Researcher: How does an antibody grip a mostly helical surface where aromatic F37 and F44 lie among charged side chains such as D41, R45, R74 and E81? The target is a DUF6455 family protein from Ruegeria, possibly a single domain of it.

Target: MPVITNSMRQPDQLPVMAKALDVNLEQAVIDGKIHNFQRHDAAFRCQKCSEKPACETWLANNRVGAAKTPNYCRNKVLLEELRIG

Starting Fv: VH: QVQLVQSGAEVKETGESLNISCKVSGNSDDYNIISWVRQMPGNGLEWMGRIRIETSYKNYRPSFQGHVTISADKSTSTAYLQWRSLKASDTAMYYCARGPYDYWDVEDPEQYLDIWGQGTMVTVSS VL: EIVMTQSPLTLPVTPGAPASISCRSSQSYRRRRIRITLDWYLQKPGQSPQLLIYLISKRASGVPDRFSGSGSGTDFTLKISRVEAEDVGVYYCMQGGEYYDFGQGTRLEIK

Predicted structure:
Amino acid sequence: MPVITNSMRQPDQLPVMAKALDVNLEQAVIDGKIHNFQRHDAAFRCQKCSEKPACETWLANNRVGAAKTPNYCRNKVLLEELRIG
Amino acid sequence: QVQLVQSGAEVKETGESLNISCKVSGNSDDYNIISWVRQMPGNGLEWMGRIRIETSYKNYRPSFQGHVTISADKSTSTAYLQWRSLKASDTAMYYCARGPYDYWDVEDPEQYLDIWGQGTMVTVSS
Amino acid sequence: EIVMTQSPLTLPVTPGAPASISCRSSQSYRRRRIRITLDWYLQKPGQSPQLLIYLISKRASGVPDRFSGSGSGTDFTLKISRVEAEDVGVYYCMQGGEYYDFGQGTRLEIK
């Protein structure tokens, strides 16, 4: 619980949400599936998210293997498309 | 409704500096990625680079890297295109343009440019 | 960076006749992408460019249905079913991505 709990308290929840869906955004950039500006934009949306407490709770219960983000996630389309591809 | 209002036309000499602006008005969504597009006289459109106003995160077409500076002021919702030393070949019309707010919906993670400024004519004499 | 090649570069058209503009990208991407995009823009004389078509085939708000886009891979087409005088201008294709790459433009003229 110590390392994972600390990760769940980070202000930027994007890497944690990506991991929940088994998506590696850095690798997606390396593979040419997305580019650095898209990754930056996704992080910005997550930084501005008004649902951080609900997201934190959801992530605590969905650390890996999730098929979808919560419905309120502003990166839902990006992450779910990358999960499929 | 969102509008892009550019600063007025400029007549300059080679070697002078210049800063032209693109102000986003009517925006309430805090989602402002501004591209700069050059059109040399009698020529087509050239994308130069873009910036997210809110974070100042930017990228350039490689041929423009180091020749111009793109910057932003979040407090005024304004993007800038700057030259330290103008060349005669910088004579052109310069447009700013913005993509749609929700380009991450189901249709396209890539942005198109649906809102354009009126253009800023820059004339550089040698 | 991708080179977008348009043809023809100048397109004289009789009013009421159809028109077709071709756009071809220099690469089908070396790396897989989630989605390939292609936009079409019109710059009427003395005006800023305006978006006509995005995502290959979707018409922007207010664009008449006589404009249509199609294509896939590296080959894309803009069609105007019946050209009107107000359609005069320069048409640009553009492929978005890390860099936005415009075609060189096609000037549509009434003959």

Modeller: It must cover the rings while finding partners for the polar groups around them. All structures and binding effects here are computed estimates, which only experiments could confirm. Numbering is sequential along each chain. H: and L: mark the heavy and light chains, and unprefixed residues are the target's. Each round is compared with the template, meaning the leading design at that point.

Researcher: What do L:R32Y in CDR-L1 and L:G97L in CDR-L3 do?

Modeller: Predicted binding is essentially unchanged, so the template stays. L:R32 grazes G32, K33 and G85, whereas the tyrosine forms a backbone-to-backbone hydrogen bond with G32, which needs no particular side chain. Leucine, like glycine, only brushes H35. Elsewhere, H:E110 approaches the similarly charged D41, possibly offsetting any benefit.

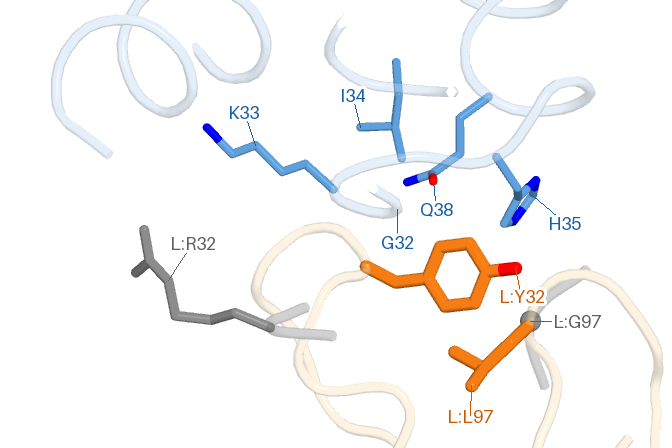
L:R32Y and L:G97L near G32, K33 and H35, with old side chains gray, new ones orange and target residues blue. In every panel, a dashed line is a polar contact in that particular model; the text counts only contacts that most of the models share.

Researcher: And H:Y31K in CDR-H1, H:V106T in CDR-H3 and L:R31D in CDR-L1?

Modeller: They are predicted to be tolerated, with no gain to keep. Lysine gives up the tyrosine's faint contact with R45, threonine skims V77 as valine does, and aspartate trades a glancing contact with G32 for one with K33. These positions seem peripheral in this pose.

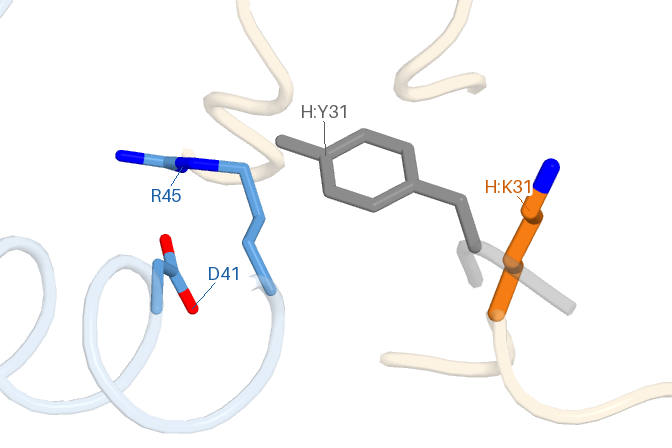
H:Y31K with target D41 and R45.

Researcher: What about H:R50H in CDR-H2 with H:E110I in CDR-H3?

Modeller: That is a large predicted loss. In the template, H:R50 lies against F37 and H:E110 hydrogen-bonds to H35. Histidine has less reach, and isoleucine's side chain cannot hydrogen-bond. Either could matter, but the variant has no reliable placement to inspect.

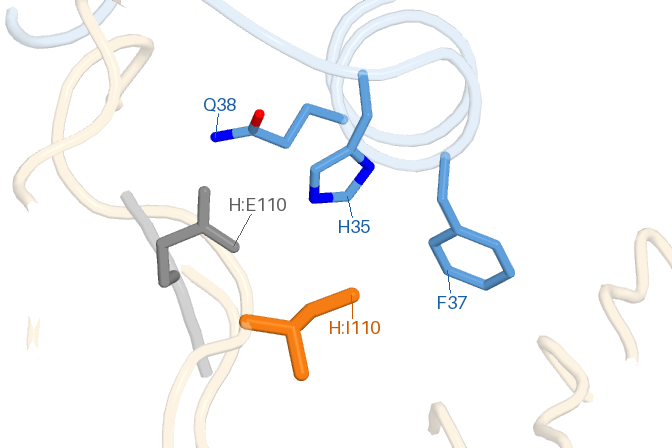
H:E110I near H35, F37 and Q38, overlaid on the template's pose.

Researcher: Suppose we combine H:R52W and H:N59Y in CDR-H2 with H:D105A in CDR-H3.

Modeller: This is predicted to bind worse. H:R52 forms a salt bridge with D41 and rests on F44; tryptophan hydrogen-bonds to D41 and contacts F37 and H40. H:Y59 bonds to H35 where asparagine only grazes F37, and position H:105 stays marginal. The pose shifts and H:I33 leaves F37. The new contacts may not repay the lost ones.

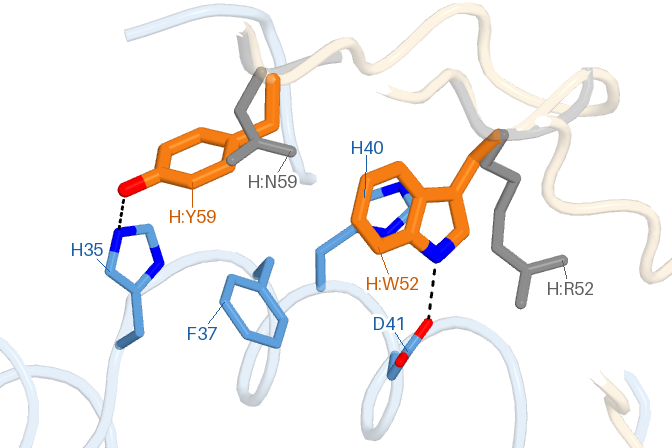
H:R52W and H:N59Y by H35, F37, H40 and D41, with the old binder overlaid on the new pose.

Researcher: How does H:Y57S in CDR-H2 fare alongside L:G97Y?

Modeller: The pair is expected to hurt badly, and its pose is uncertain. The H:Y57 ring covers F37 and H40, which serine is too small to reproduce. A tyrosine replacing L:G97 could also crowd the area near H35, although leucine is tolerated there.

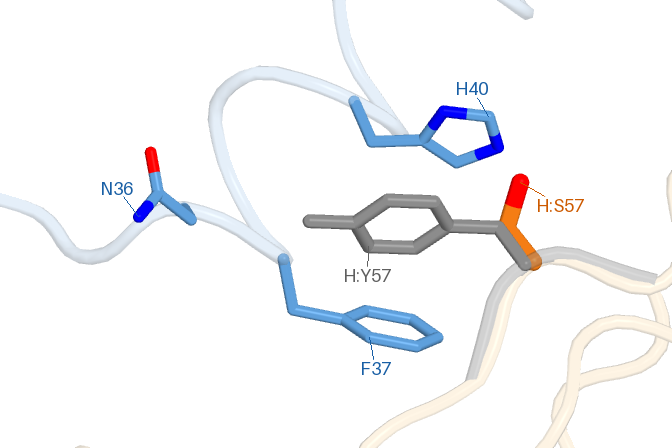
H:Y57S near N36, F37 and H40, overlaid on the template's pose.

Researcher: What if H:Y57S is paired with H:R50N?

Modeller: Predicted affinity falls sharply, again without a dependable pose. Both original side chains contact F37, and both replacements are short and polar, so that ring probably loses much of its cover.

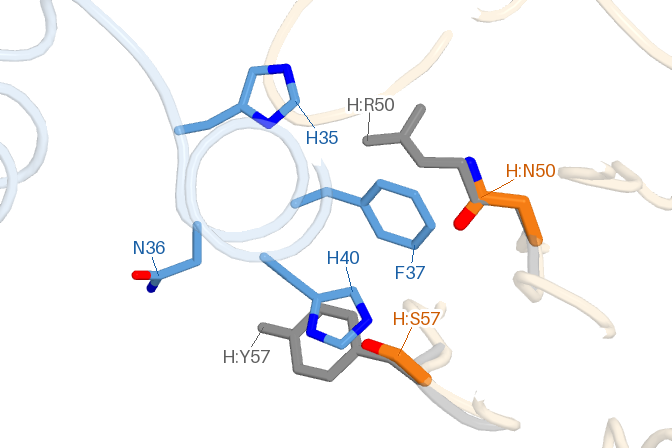
H:Y57S and H:R50N around F37 and H40, overlaid on the template's pose.

Researcher: What follows from H:E107R in CDR-H3 and L:R33I in CDR-L1?

Modeller: A predicted gain, and this becomes the template. H:E107 has no lasting contact, while arginine reaches V77, plausibly using the hydrocarbon part of its side chain. L:R33 skims K33, and isoleucine skims both K33 and I34. Removing a positive charge beside a lysine may help, but neither mutation is isolated. The gain comes despite L:R35 losing its salt bridge with E81.

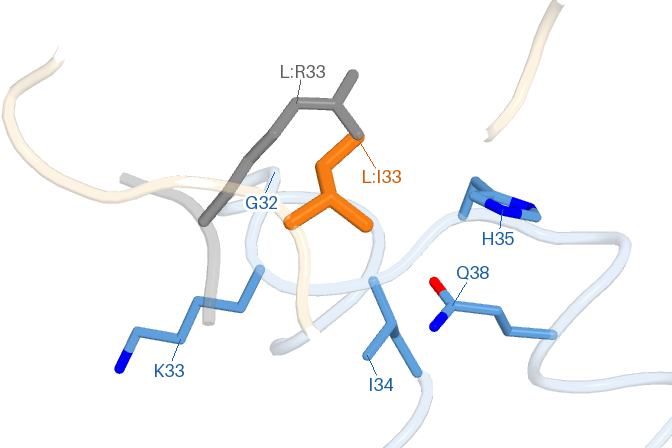
L:R33I beside K33, I34 and H35.

Researcher: On that template, what about H:R50L, H:Y57N and H:R107W?

Modeller: They are predicted to be severely damaging. Leucine and asparagine shorten side chains that meet F37, and tryptophan puts a rigid ring where flexible arginine meets V77. With no credible pose, the cause stays unresolved.

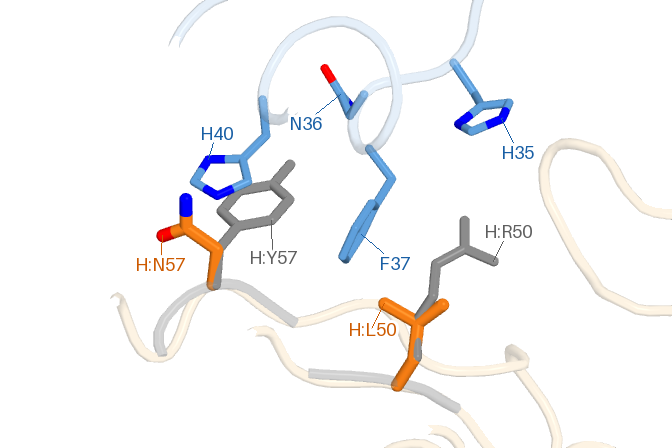
H:Y57N and H:R50L near F37 and H40, overlaid on the template's pose.

Researcher: And H:R50Y, H:Y57T and L:R31S?

Modeller: This variant is predicted to bind far worse and cannot be placed reliably. It removes the arginine at F37, the ring over F37 and H40, and the arginine that hydrogen-bonds to the G85 backbone. A ring at H:50 apparently cannot compensate. Every variant lacking H:Y57 so far fares badly, though each carries other mutations.

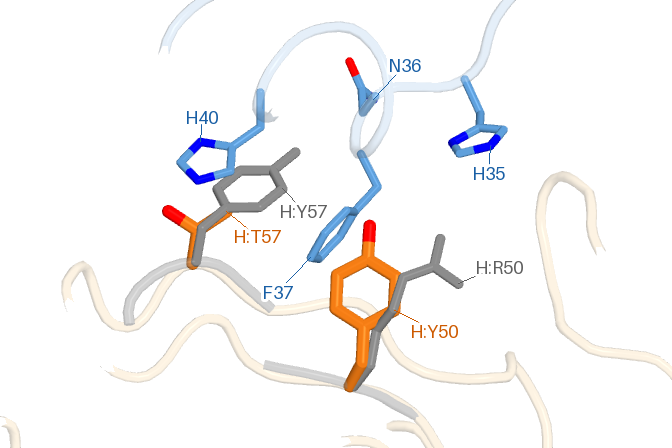
H:Y57T and H:R50Y near F37 and H40, overlaid on the template's pose.

Researcher: What happens with H:R52Y in CDR-H2, plus H:Y101F and H:D105S in CDR-H3?

Modeller: They are expected to enhance affinity greatly, and all are carried forward. H:Y52 replaces the D41 salt bridge with a hydrogen bond and leans on H40. H:F101 settles against D41, F44 and R45, where tyrosine has no stable contact. H:D105 only brushes R74, but serine hydrogen-bonds to the backbone of R74, V77 and L78 and nestles against N75 and L78. A small, neutral hydroxyl plausibly fits there better than a carboxylate.

The pose also shifts: H:I33 and H:R50 leave F37, while H:E54 pairs with K48 and H:Y57 bonds to the F37 backbone. No single mutation can claim the credit.

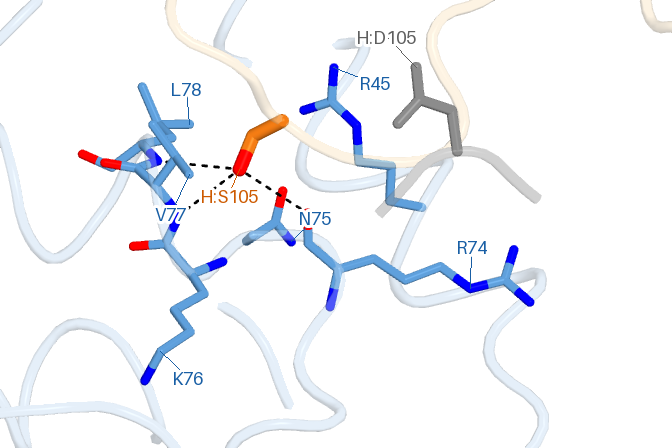
H:D105S among R74, N75, V77 and L78, with the old binder overlaid on the new pose.

Researcher: How about H:T55Y in CDR-H2 and L:E98D in CDR-L3?

Modeller: These are predicted to be advantageous and join the template. Threonine hydrogen-bonds to H40 and touches F44; tyrosine gives up that bond but spreads across H40, A43, F44 and Q47. Aspartate keeps glutamate's H35 contact and adds hydrogen bonds to the N36 and F37 backbone, perhaps because its shorter arm positions the carboxylate better. H:Y31 and H:Y103 also gain bonds to R74, although the H:E54 salt bridge disappears.

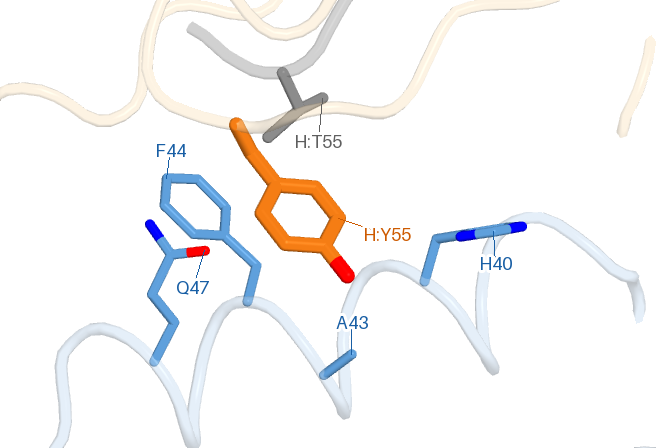
H:T55Y with H40, A43, F44 and Q47.

Researcher: What do H:Y52N and H:Y55I do together with L:Y29D in CDR-L1?

Modeller: They are expected to reduce affinity. Asparagine loses the D41 hydrogen bond and hardly reaches F44, isoleucine retains only F44, and aspartate merely grazes H35, where L:Y29 sits snugly. H:Y57 also loses its packing against F37. Smaller side chains probably leave this face underfilled.

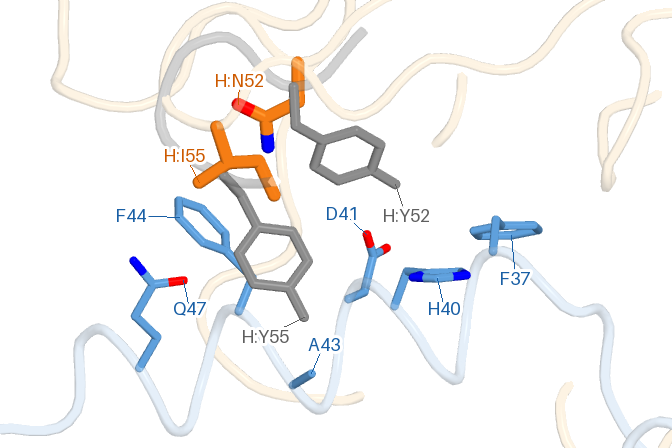
H:Y55I and H:Y52N near H40, D41, F44 and Q47.

Researcher: Consider H:W104E in CDR-H3, L:I34L in CDR-L1 and L:Y99S in CDR-L3.

Modeller: The prediction is about level, and the template stands. Glutamate keeps tryptophan's contact with R74 but not C73, and its charge may suit the arginine. Leucine holds I34 but releases Q38. Neither residue at L:99 engages the target steadily.

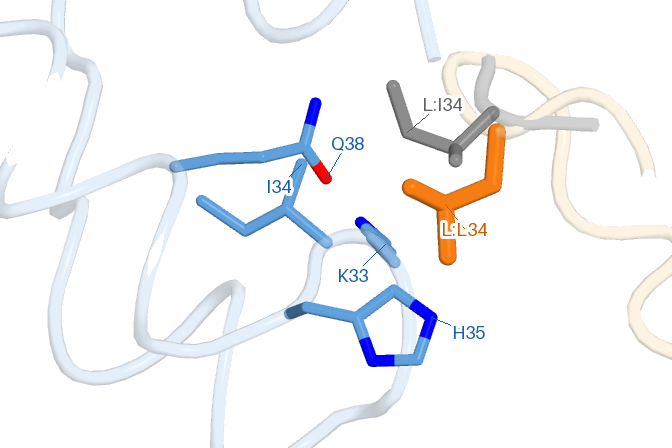
L:I34L beside target I34, H35 and Q38.

Researcher: What of H:Y103R and H:P109T in CDR-H3, with L:G97P?

Modeller: A predicted loss. H:Y103 rests on R74 and makes backbone hydrogen bonds to R45 and R74. Arginine scarcely meets either, possibly through charge repulsion. Threonine drops proline's faint F37 contact, and H:S105 loses part of its hold on R74 and L78. L:P97 fits closer to H35 and F37 than glycine, apparently without compensating.

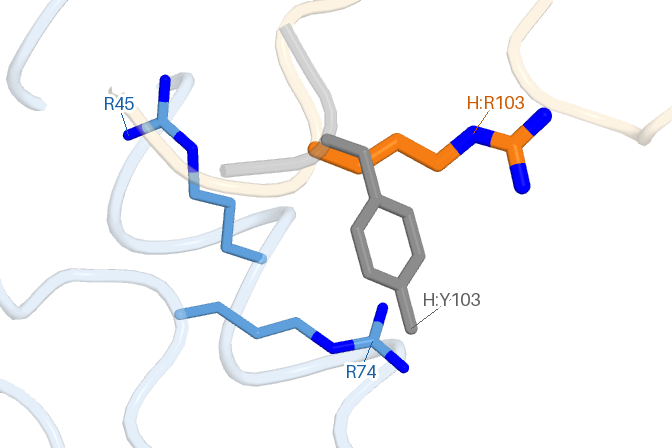
H:Y103R with R45 and R74.

Researcher: And H:W104E with H:G99N, also in CDR-H3?

Modeller: That combination is expected to hurt greatly. Glutamate again keeps R74 and loses C73, while position H:99 has no persistent contact either way, so contacts don't explain it. Since H:W104E is tolerated in other company, suspicion falls on replacing glycine, which may let the loop adopt its shape.

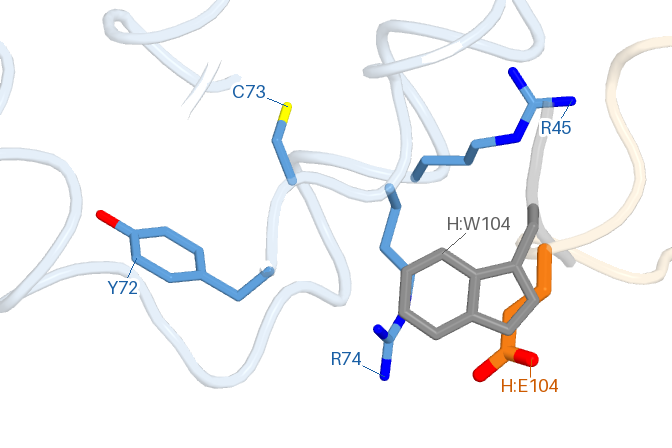
H:W104E near R45, C73 and R74.

Researcher: How do H:Y31W, H:S105F and L:I33L compare?

Modeller: They are predicted to bind worse than the template. Tryptophan keeps F44 and K48 and adds R45, but loses tyrosine's hydrogen bond to R74. Phenylalanine contacts V77 and L78 yet forfeits serine's hydrogen bonds. Leucine keeps E81 and L82, adding I34 and a backbone bond with K33. Extra nonpolar contact seems a poor exchange for the polar network around R74.

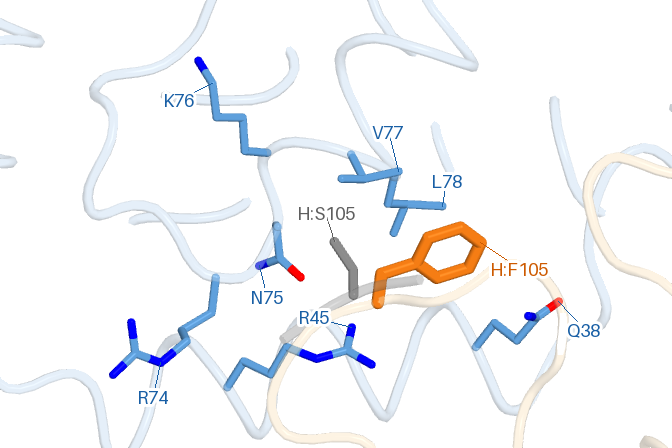
H:S105F among R74, N75, V77 and L78.

Researcher: Which design comes out on top overall?

Modeller: The one carrying H:R52Y, H:T55Y, H:Y101F, H:D105S, H:E107R, L:R33I and L:E98D. It is predicted to bind far better than the start, with a confidently modelled interface.

Final Fv: VH: QVQLVQSGAEVKETGESLNISCKVSGNSDDYNIISWVRQMPGNGLEWMGRIYIEYSYKNYRPSFQGHVTISADKSTSTAYLQWRSLKASDTAMYYCARGPFDYWSVRDPEQYLDIWGQGTMVTVSS VL: EIVMTQSPLTLPVTPGAPASISCRSSQSYRRRIIRITLDWYLQKPGQSPQLLIYLISKRASGVPDRFSGSGSGTDFTLKISRVEAEDVGVYYCMQGGDYYDFGQGTRLEIK

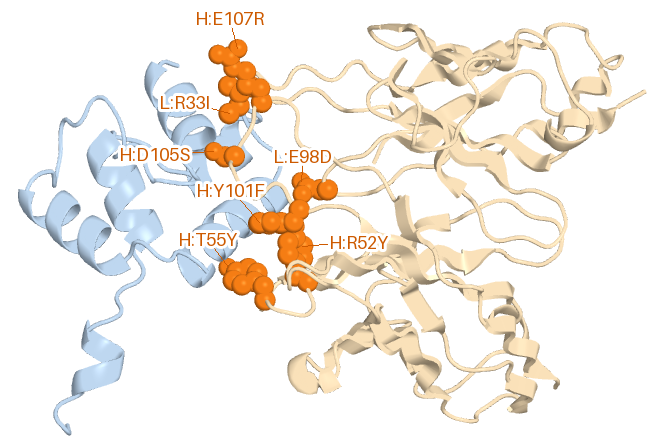
The final complex, with the target pale blue, the binder pale orange and mutated side chains as orange spheres.

Researcher: So what does this target want from a binder?

Modeller: The predictions favor aromatic cover along the helix from F37 to K48, supplied by H:Y31, H:Y52, H:Y55, H:Y57 and H:F101, with H:Y52 also hydrogen-bonding to D41. They favor small polar side chains where target backbone is accessible: serine at H:105 for R74, V77 and L78, and aspartate at L:98 for N36 and F37. H:Y103 lies against R74, H:R107 forms a salt bridge with E81, L:I33 contacts E81 and L82, and L:Y29 covers H35.

They argue against shrinking the CDR-H2 tyrosines, putting positive charge at H:103, adding bulk at H:105 or replacing H:G99, and suggest caution at H:R50. Because the mutations come in groups, each of these preferences remains an inference.